Side-chain swaps in a minibinder against a Nicotiana dirigent protein

The target is a dirigent protein from Nicotiana. Its site is made of strands and loops, together with a short helical turn.

Target sequence: MLWNLYLLLLFQRSCIWHRDATMVAVDDPVTEGPDPKSKEIGRAQGMYINSQLDDKGLHLMFSVIFTDGEFKGSTLEIQGADLFAMKEREISIVSGTGFFRLVKGYGIMTTHFIDIPNLRAILKLHVTVKHY

Starting binder, 93 residues: SKEKEYKKKFKKALKNIKDEEEIKNLVIEILKDLYGISDKDAKEIGKSFKKGAKRIKKFDDPADKQSGLNFLYMALSIFSGRGKDAIDLFKNN

The predicted pose of the binder on its target:
Amino acid sequence: MLWNLYLLLLFQRSCIWHRDATMVAVDDPVTEGPDPKSKEIGRAQGMYINSQLDDKGLHLMFSVIFTDGEFKGSTLEIQGADLFAMKEREISIVSGTGFFRLVKGYGIMTTHFIDIPNLRAILKLHVTVKHY
Amino acid sequence: SKEKEYKKKFKKALKNIKDEEEIKNLVIEILKDLYGISDKDAKEIGKSFKKGAKRIKKFDDPADKQSGLNFLYMALSIFSGRGKDAIDLFKNN
Repeated sequence: MLWNLYLLLLFQRSCIWHRDATMVAVDDPVTEGPDPKSKEIGRAQGMYINSQLDDKGLHLMFSVIFTDGEFKGSTLEIQGADLFAMKEREISIVSGTGFFRLVKGYGIMTTHFIDIPNLRAILKLHVTVKHY
Repeated sequence: SKEKEYKKKFKKALKNIKDEEEIKNLVIEILKDLYGISDKDAKEIGKSFKKGAKRIKKFDDPADKQSGLNFLYMALSIFSGRGKDAIDLFKNN
């Protein structure tokens, strides 16, 4: 089962767990297309850890929670290294709920757009899952 | 290394933004000198970083300021992995 998700990372006030903002809480739209006006079909909720020591990337731990459409009420549980300087980076879909119960899979993440003036980025996530 | 010196200089400039023009000029210098990016593209991207820095200065909450600064640092760091290929990521489609 394959599809494309677009994560609109809105840099808003983060929940700071550490004095230097090394851990960031997120709640960002998931849309069907790359245009910010595209239909919102879910939310990406969780956190990332800023891996500044080696400048290689972020550690991600978040849920994609579907709020509309075929998968409404279901989740994908996502964890992995976002090596954001790479063109493509693979992340793990470790589990899911509802429609996605017992799934395993992977996502290929790419950067679509970096909107510096608005302090935000748009990421594409190409999800592949196997349902048993 | 030259990259490490520039990253240190940029991080230092981010910690104490008094003049967002300084951020713009440093970004332009880094993109041209370290990554061989054209003057036109470097200036366009530098202007975007100036706008981002200006927005960060308006934040009241120190946590919001730090998150914005981390975003600018991460955004510039993409060039270390992709060089000139990163230019299109910063252009509005």

All structures and binding effects described here are computed, and none has been measured. The binder's third helix lies along target residues Ile116 to Leu119, its fourth crosses from target Ala21 toward Phe84, and its fifth meets target Ile114. Each mutant is compared with the parent sequence, the best binder so far, and its swaps are carried forward only if it improves on that parent.

With K51W+A75G+L89F, predicted binding is weaker. Binder Trp51 still rests on target Pro117, and binder Phe89 keeps the contacts with target Thr111 and Ile114. Binder Leu72 leaves target Ile116, but these small changes do not clearly explain the result.

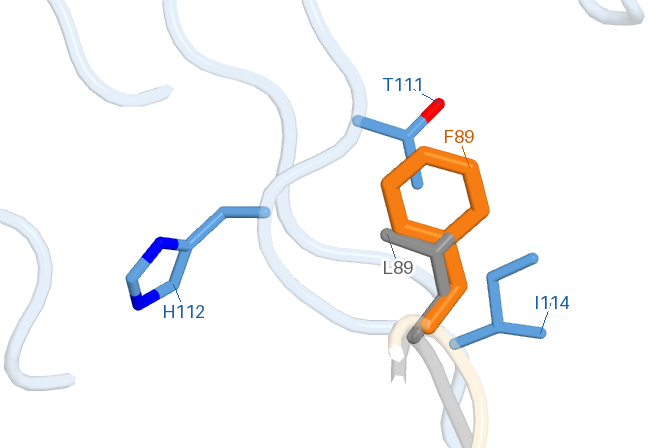
L89F beside target Thr111, His112 and Ile114, with the old side chain gray, the new one orange and the target blue. Here and below, any dashes link polar atoms that lie close in one sampled model; some don't hold up in repeat predictions, and the text doesn't count them.

F71V+M74Q+F90P weakens the modelled interaction. Binder Phe71 spans target Ile114, Ile116, Leu119 and Arg120, whereas valine reaches only Leu119. Binder Gln74 gives up target Leu58, and binder Pro90 gives up target Ile114. Thinner hydrophobic coverage is a likely cause.

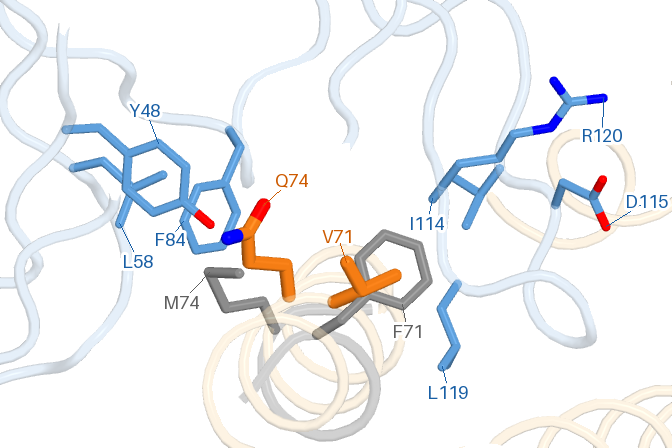
F71V and M74Q with target Leu58, Phe84, Ile114 and Leu119.

The mutant G52M+D61E+Y73L is less likely to bind, by the model. Binder Met52 gains contact with target Ile116, Pro117 and Leu119, but binder Ser48 and Lys51 leave Pro117, perhaps crowded away. Binder Leu73 loses the tyrosine's contact with target Asp55, while position 61 stays outside the interface.

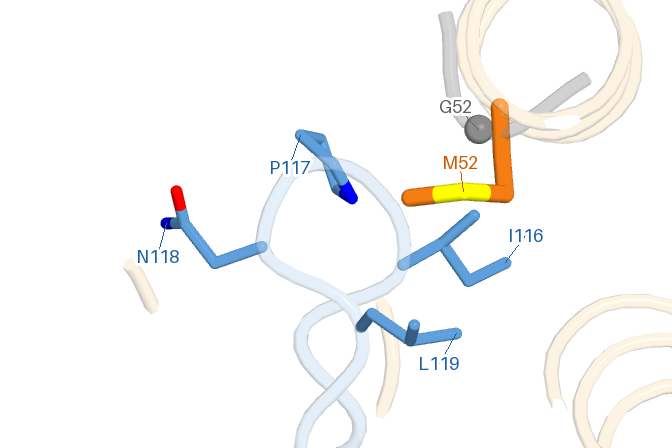
G52M beside target Ile116, Pro117, Asn118 and Leu119.

F49D+L89Y+F90P makes predicted binding far weaker, and no reliable placement is found. In the parent sequence, all three positions meet target Ile114 or Ile116. A charge and a proline replacing the phenylalanines plausibly suit this greasy surface poorly.

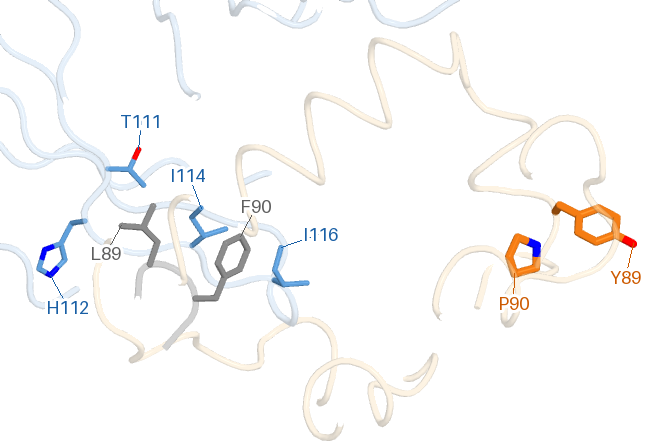
L89Y and F90P, overlaid on the parent's pose, near target Ile114 and Ile116.

For A63F+R82Y+L89W, the modelled interaction gets weaker. Binder Tyr82 adds hydrogen bonds to the backbone of target Ala85, Met86 and Lys87, and binder Phe63 finds no lasting partner. Binder Trp89 loses the backbone hydrogen bond to target Ile114, suggesting that its bulk disturbs the pairing.

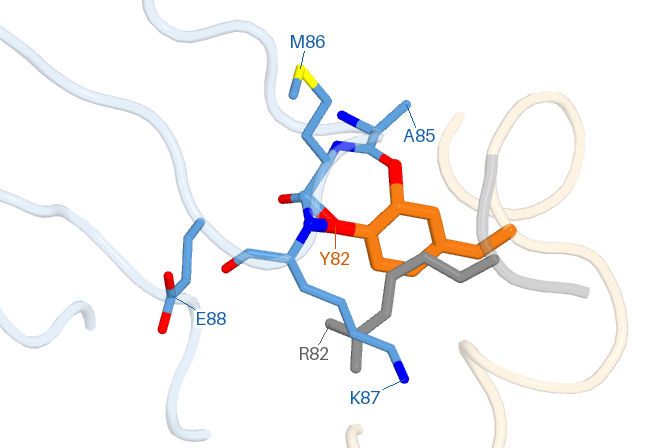
R82Y beside target Ala85, Met86 and Lys87.

F49H+S77I+N93H leaves predicted binding about the same. Binder His49 covers target Ile116 as phenylalanine does, so another ring appears acceptable. Binder Ile77 gains target Lys56 and Phe84, and binder His93 grazes target Phe113, without a net benefit.

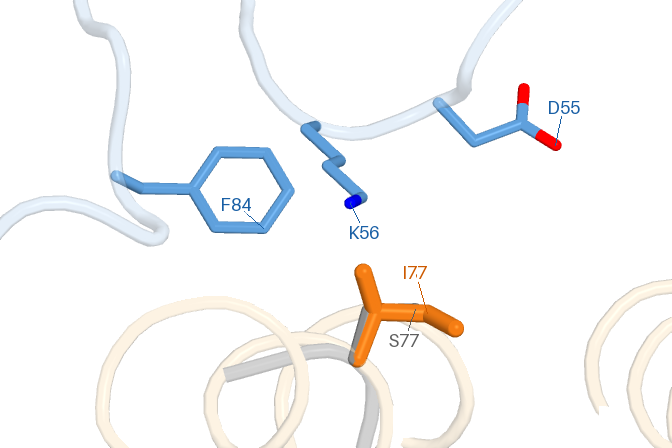
S77I with target Asp55, Lys56 and Phe84.

With F49A+S67V+A75K, the binder is far less likely to bind, by the model. Its pose shifts, and none of the new residues holds a contact. Alanine at 49 may be too short to cover target Ile116, while lysine at 75 introduces a long, charged chain where alanine lay close to target Ile114 and Ile116.

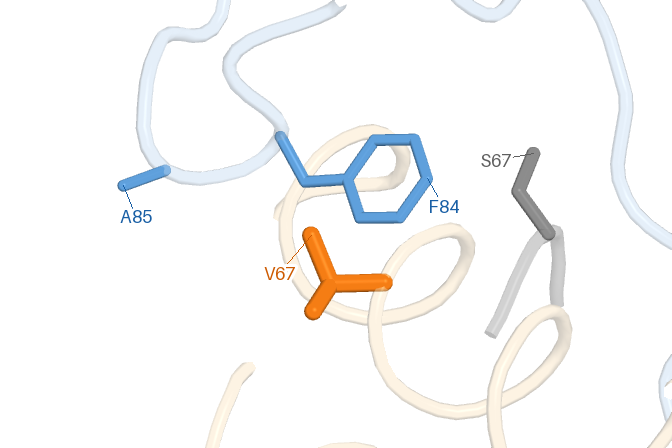
S67V, with the parent overlaid on the mutant's pose, and target Phe84 and Ala85.

F59S+M74F+R82K gives weaker predicted binding. Binder Phe74 adds target Asn50 to the methionine's partners, Leu58 and Phe84. However, binder Ser59 loses target Leu119, and binder Lys82 loses target Ala85 and Lys87, which may outweigh the gain.

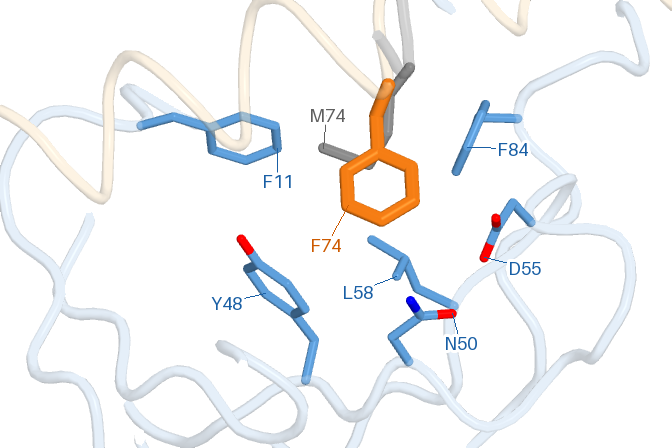
M74F among target Asn50, Leu58 and Phe84.

The modelled interaction is essentially unchanged by F49L+A75G+R82M. Binder Leu49 maintains contact with target Ile116, so a ring seems unnecessary there. Binder Gly75 still skims that isoleucine, and binder Met82 retains target Lys87. The salt bridge from binder Asp64 to target Arg13 disappears with no evident cost.

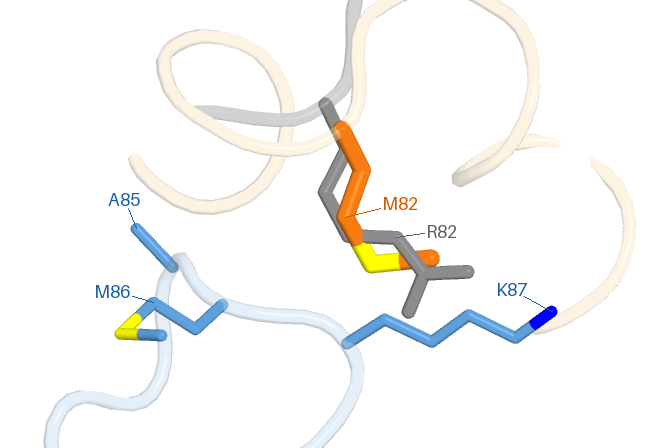
R82M beside target Ala85, Met86 and Lys87.

Predicted binding is far weaker for F49R+K51E+L89F, which has no dependable docked structure. The swaps put a charge where the binder met target Ile116, reverse the charge beside target Pro117, and add bulk by target Ile114. Position 49 is a suspect, since aspartate and alanine there also accompany large losses.

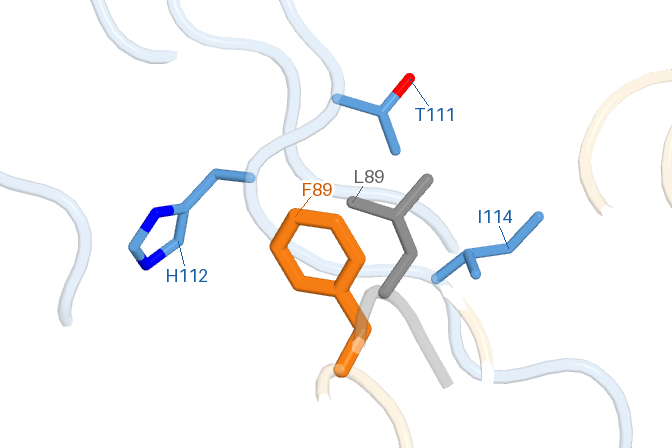
L89F near target Thr111, His112 and Ile114.

A63S+L72V+N92P is about as likely to bind as the parent sequence, by the model. Binder Ser63 gains a hydrogen bond to the backbone of target Cys15, while the shorter binder Val72 withdraws from target Ile116 and only brushes Leu119. Binder Pro92 keeps target Phe113. Gain and loss may cancel.

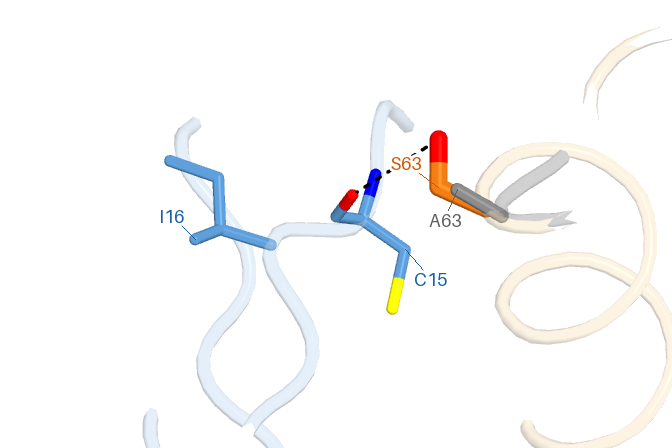
A63S beside target Cys15 and Ile16.

D64M+Q66R+G81A makes little difference to predicted binding. Binder Met64 trades the salt bridge with target Arg13 for contact with Ile16, again suggesting that the bridge is dispensable. Binder Arg66 moves from target Ala21 to Asp20, and binder Ala81 settles against target Ala85.

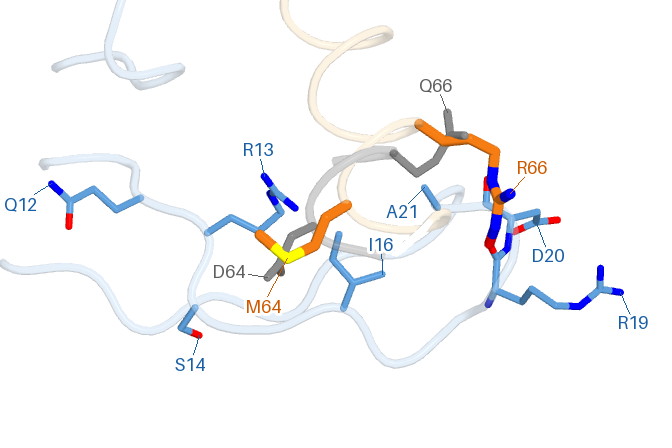
Q66R and D64M with target Arg13, Ile16, Asp20 and Ala21.

The modelled interaction gets weaker with F71V+Y73H+K91V. Binder His73 keeps target Asp55, and binder Val91 loses only a glancing contact with target Phe113. Binder Val71 again abandons target Ile114, Ile116 and Arg120, supporting the inference that this position needs a large side chain.

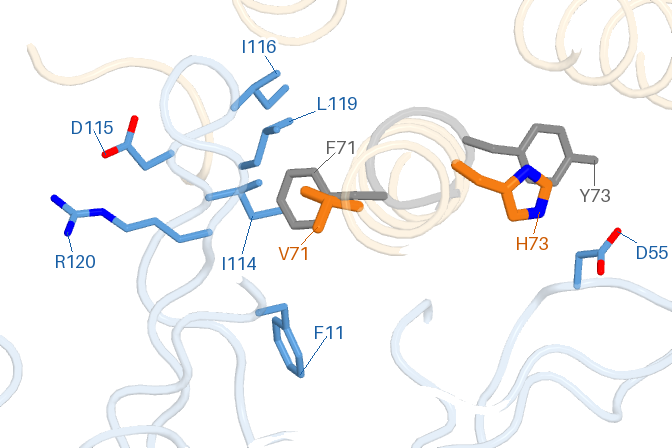
F71V and Y73H with target Asp55, Ile114, Ile116, Leu119 and Arg120.

With F71Y+R82H+N93Q, predicted binding holds about level. Binder Tyr71 preserves most of the ring's contacts, exchanges target Ile114 for Phe11, and hydrogen bonds to the backbone of target Asp115, Ile116 and Arg120. Binder His82 keeps target Lys87, and binder Gln93 reaches target Phe113. The added bonds bring no overall gain, possibly because burying a hydroxyl costs as much as they return.

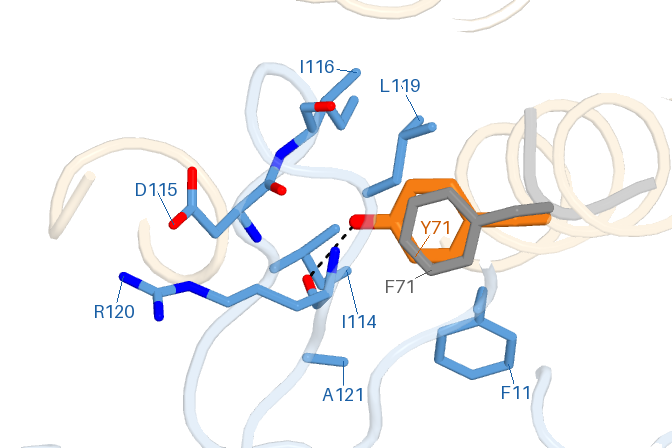
F71Y among target Phe11, Asp115, Ile116, Leu119 and Arg120.

For M74Q+G81E+L89I, predicted binding is stronger, and this mutant becomes the parent sequence. Binder Glu81 forms a salt bridge with target Lys56 and lies against Ala85 and Met86. Binder Gln74 exchanges target Leu58 for a hydrogen bond to Asn50, and binder Ile89 preserves the leucine's contacts. The new polar pairs may explain the gain, although M74Q also appeared in a mutant predicted to be weaker, and no swap is isolated.

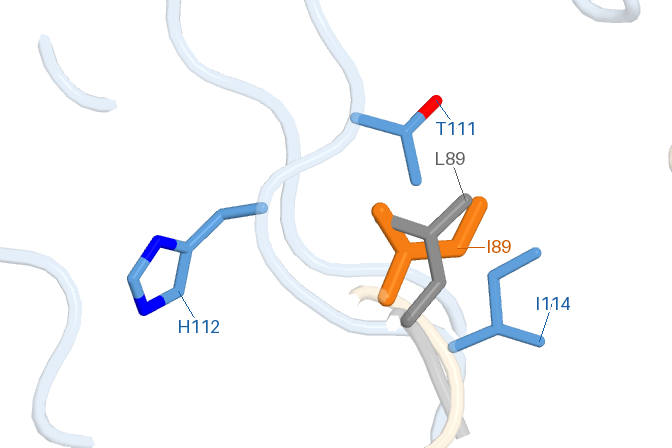
L89I beside target Thr111, His112 and Ile114.

I89T+K91F+N93Q weakens predicted binding relative to this new parent. Binder Thr89 retains target Thr111 and Ile114 but offers less nonpolar surface. Binder Phe91 and Gln93 remain marginal, near target Phe113 and His112. Binder Gln74 also loses its hydrogen bond to target Asn50, so the cause is uncertain.

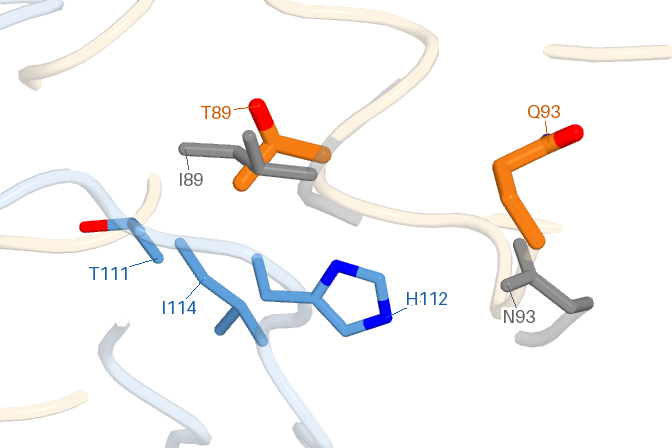
I89T and N93Q near target Thr111, His112 and Ile114.

With S67H+Y73K+S80E, the modelled interaction gets stronger, and the swaps are kept. Binder Ser67 only grazes target Val24, whereas histidine nestles among Phe11, Ile16 and Val24 and hydrogen bonds to Tyr48. Its polar ring seems suited to this mixed pocket. Binder Glu80 meets the oppositely charged target Lys56, and binder Lys73 loosens contact with target Asp55, whose backbone now hydrogen bonds to binder Ser77. The credit belongs to the combination.

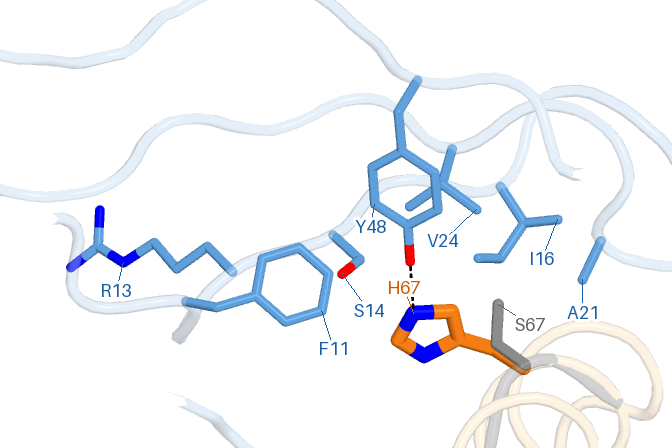
S67H among target Phe11, Ile16, Val24 and Tyr48.

The best design overall carries S67H+Y73K+M74Q+S80E+G81E+L89I. It has a confidently modelled interface and stronger predicted binding than the starting binder.

Final sequence: SKEKEYKKKFKKALKNIKDEEEIKNLVIEILKDLYGISDKDAKEIGKSFKKGAKRIKKFDDPADKQHGLNFLKQALSIFEERGKDAIDIFKNN

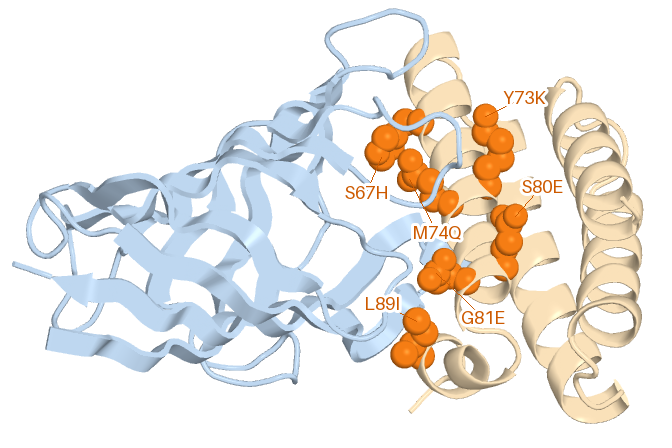
The final complex, with the target pale blue, the binder pale orange and the side chains changed from the start as orange spheres.

The predictions favor a binder that covers the target's hydrophobic Ile114, Ile116 and Leu119. That suggests a sizeable uncharged side chain at binder position 49, an aromatic ring at 71, phenylalanine retained at 90, and leucine or isoleucine at 89 with its backbone bond to target Ile114 intact. Around this core they favor matched polar groups: binder His67 by target Tyr48, binder Gln74 by target Asn50, and binder glutamates at 80 and 81 by target Lys56. They disfavor alanine or a charge at binder position 49, valine at 71, aromatics or threonine at 89, and proline at 90. Because every swap comes with others, these preferences remain inferences from combinations.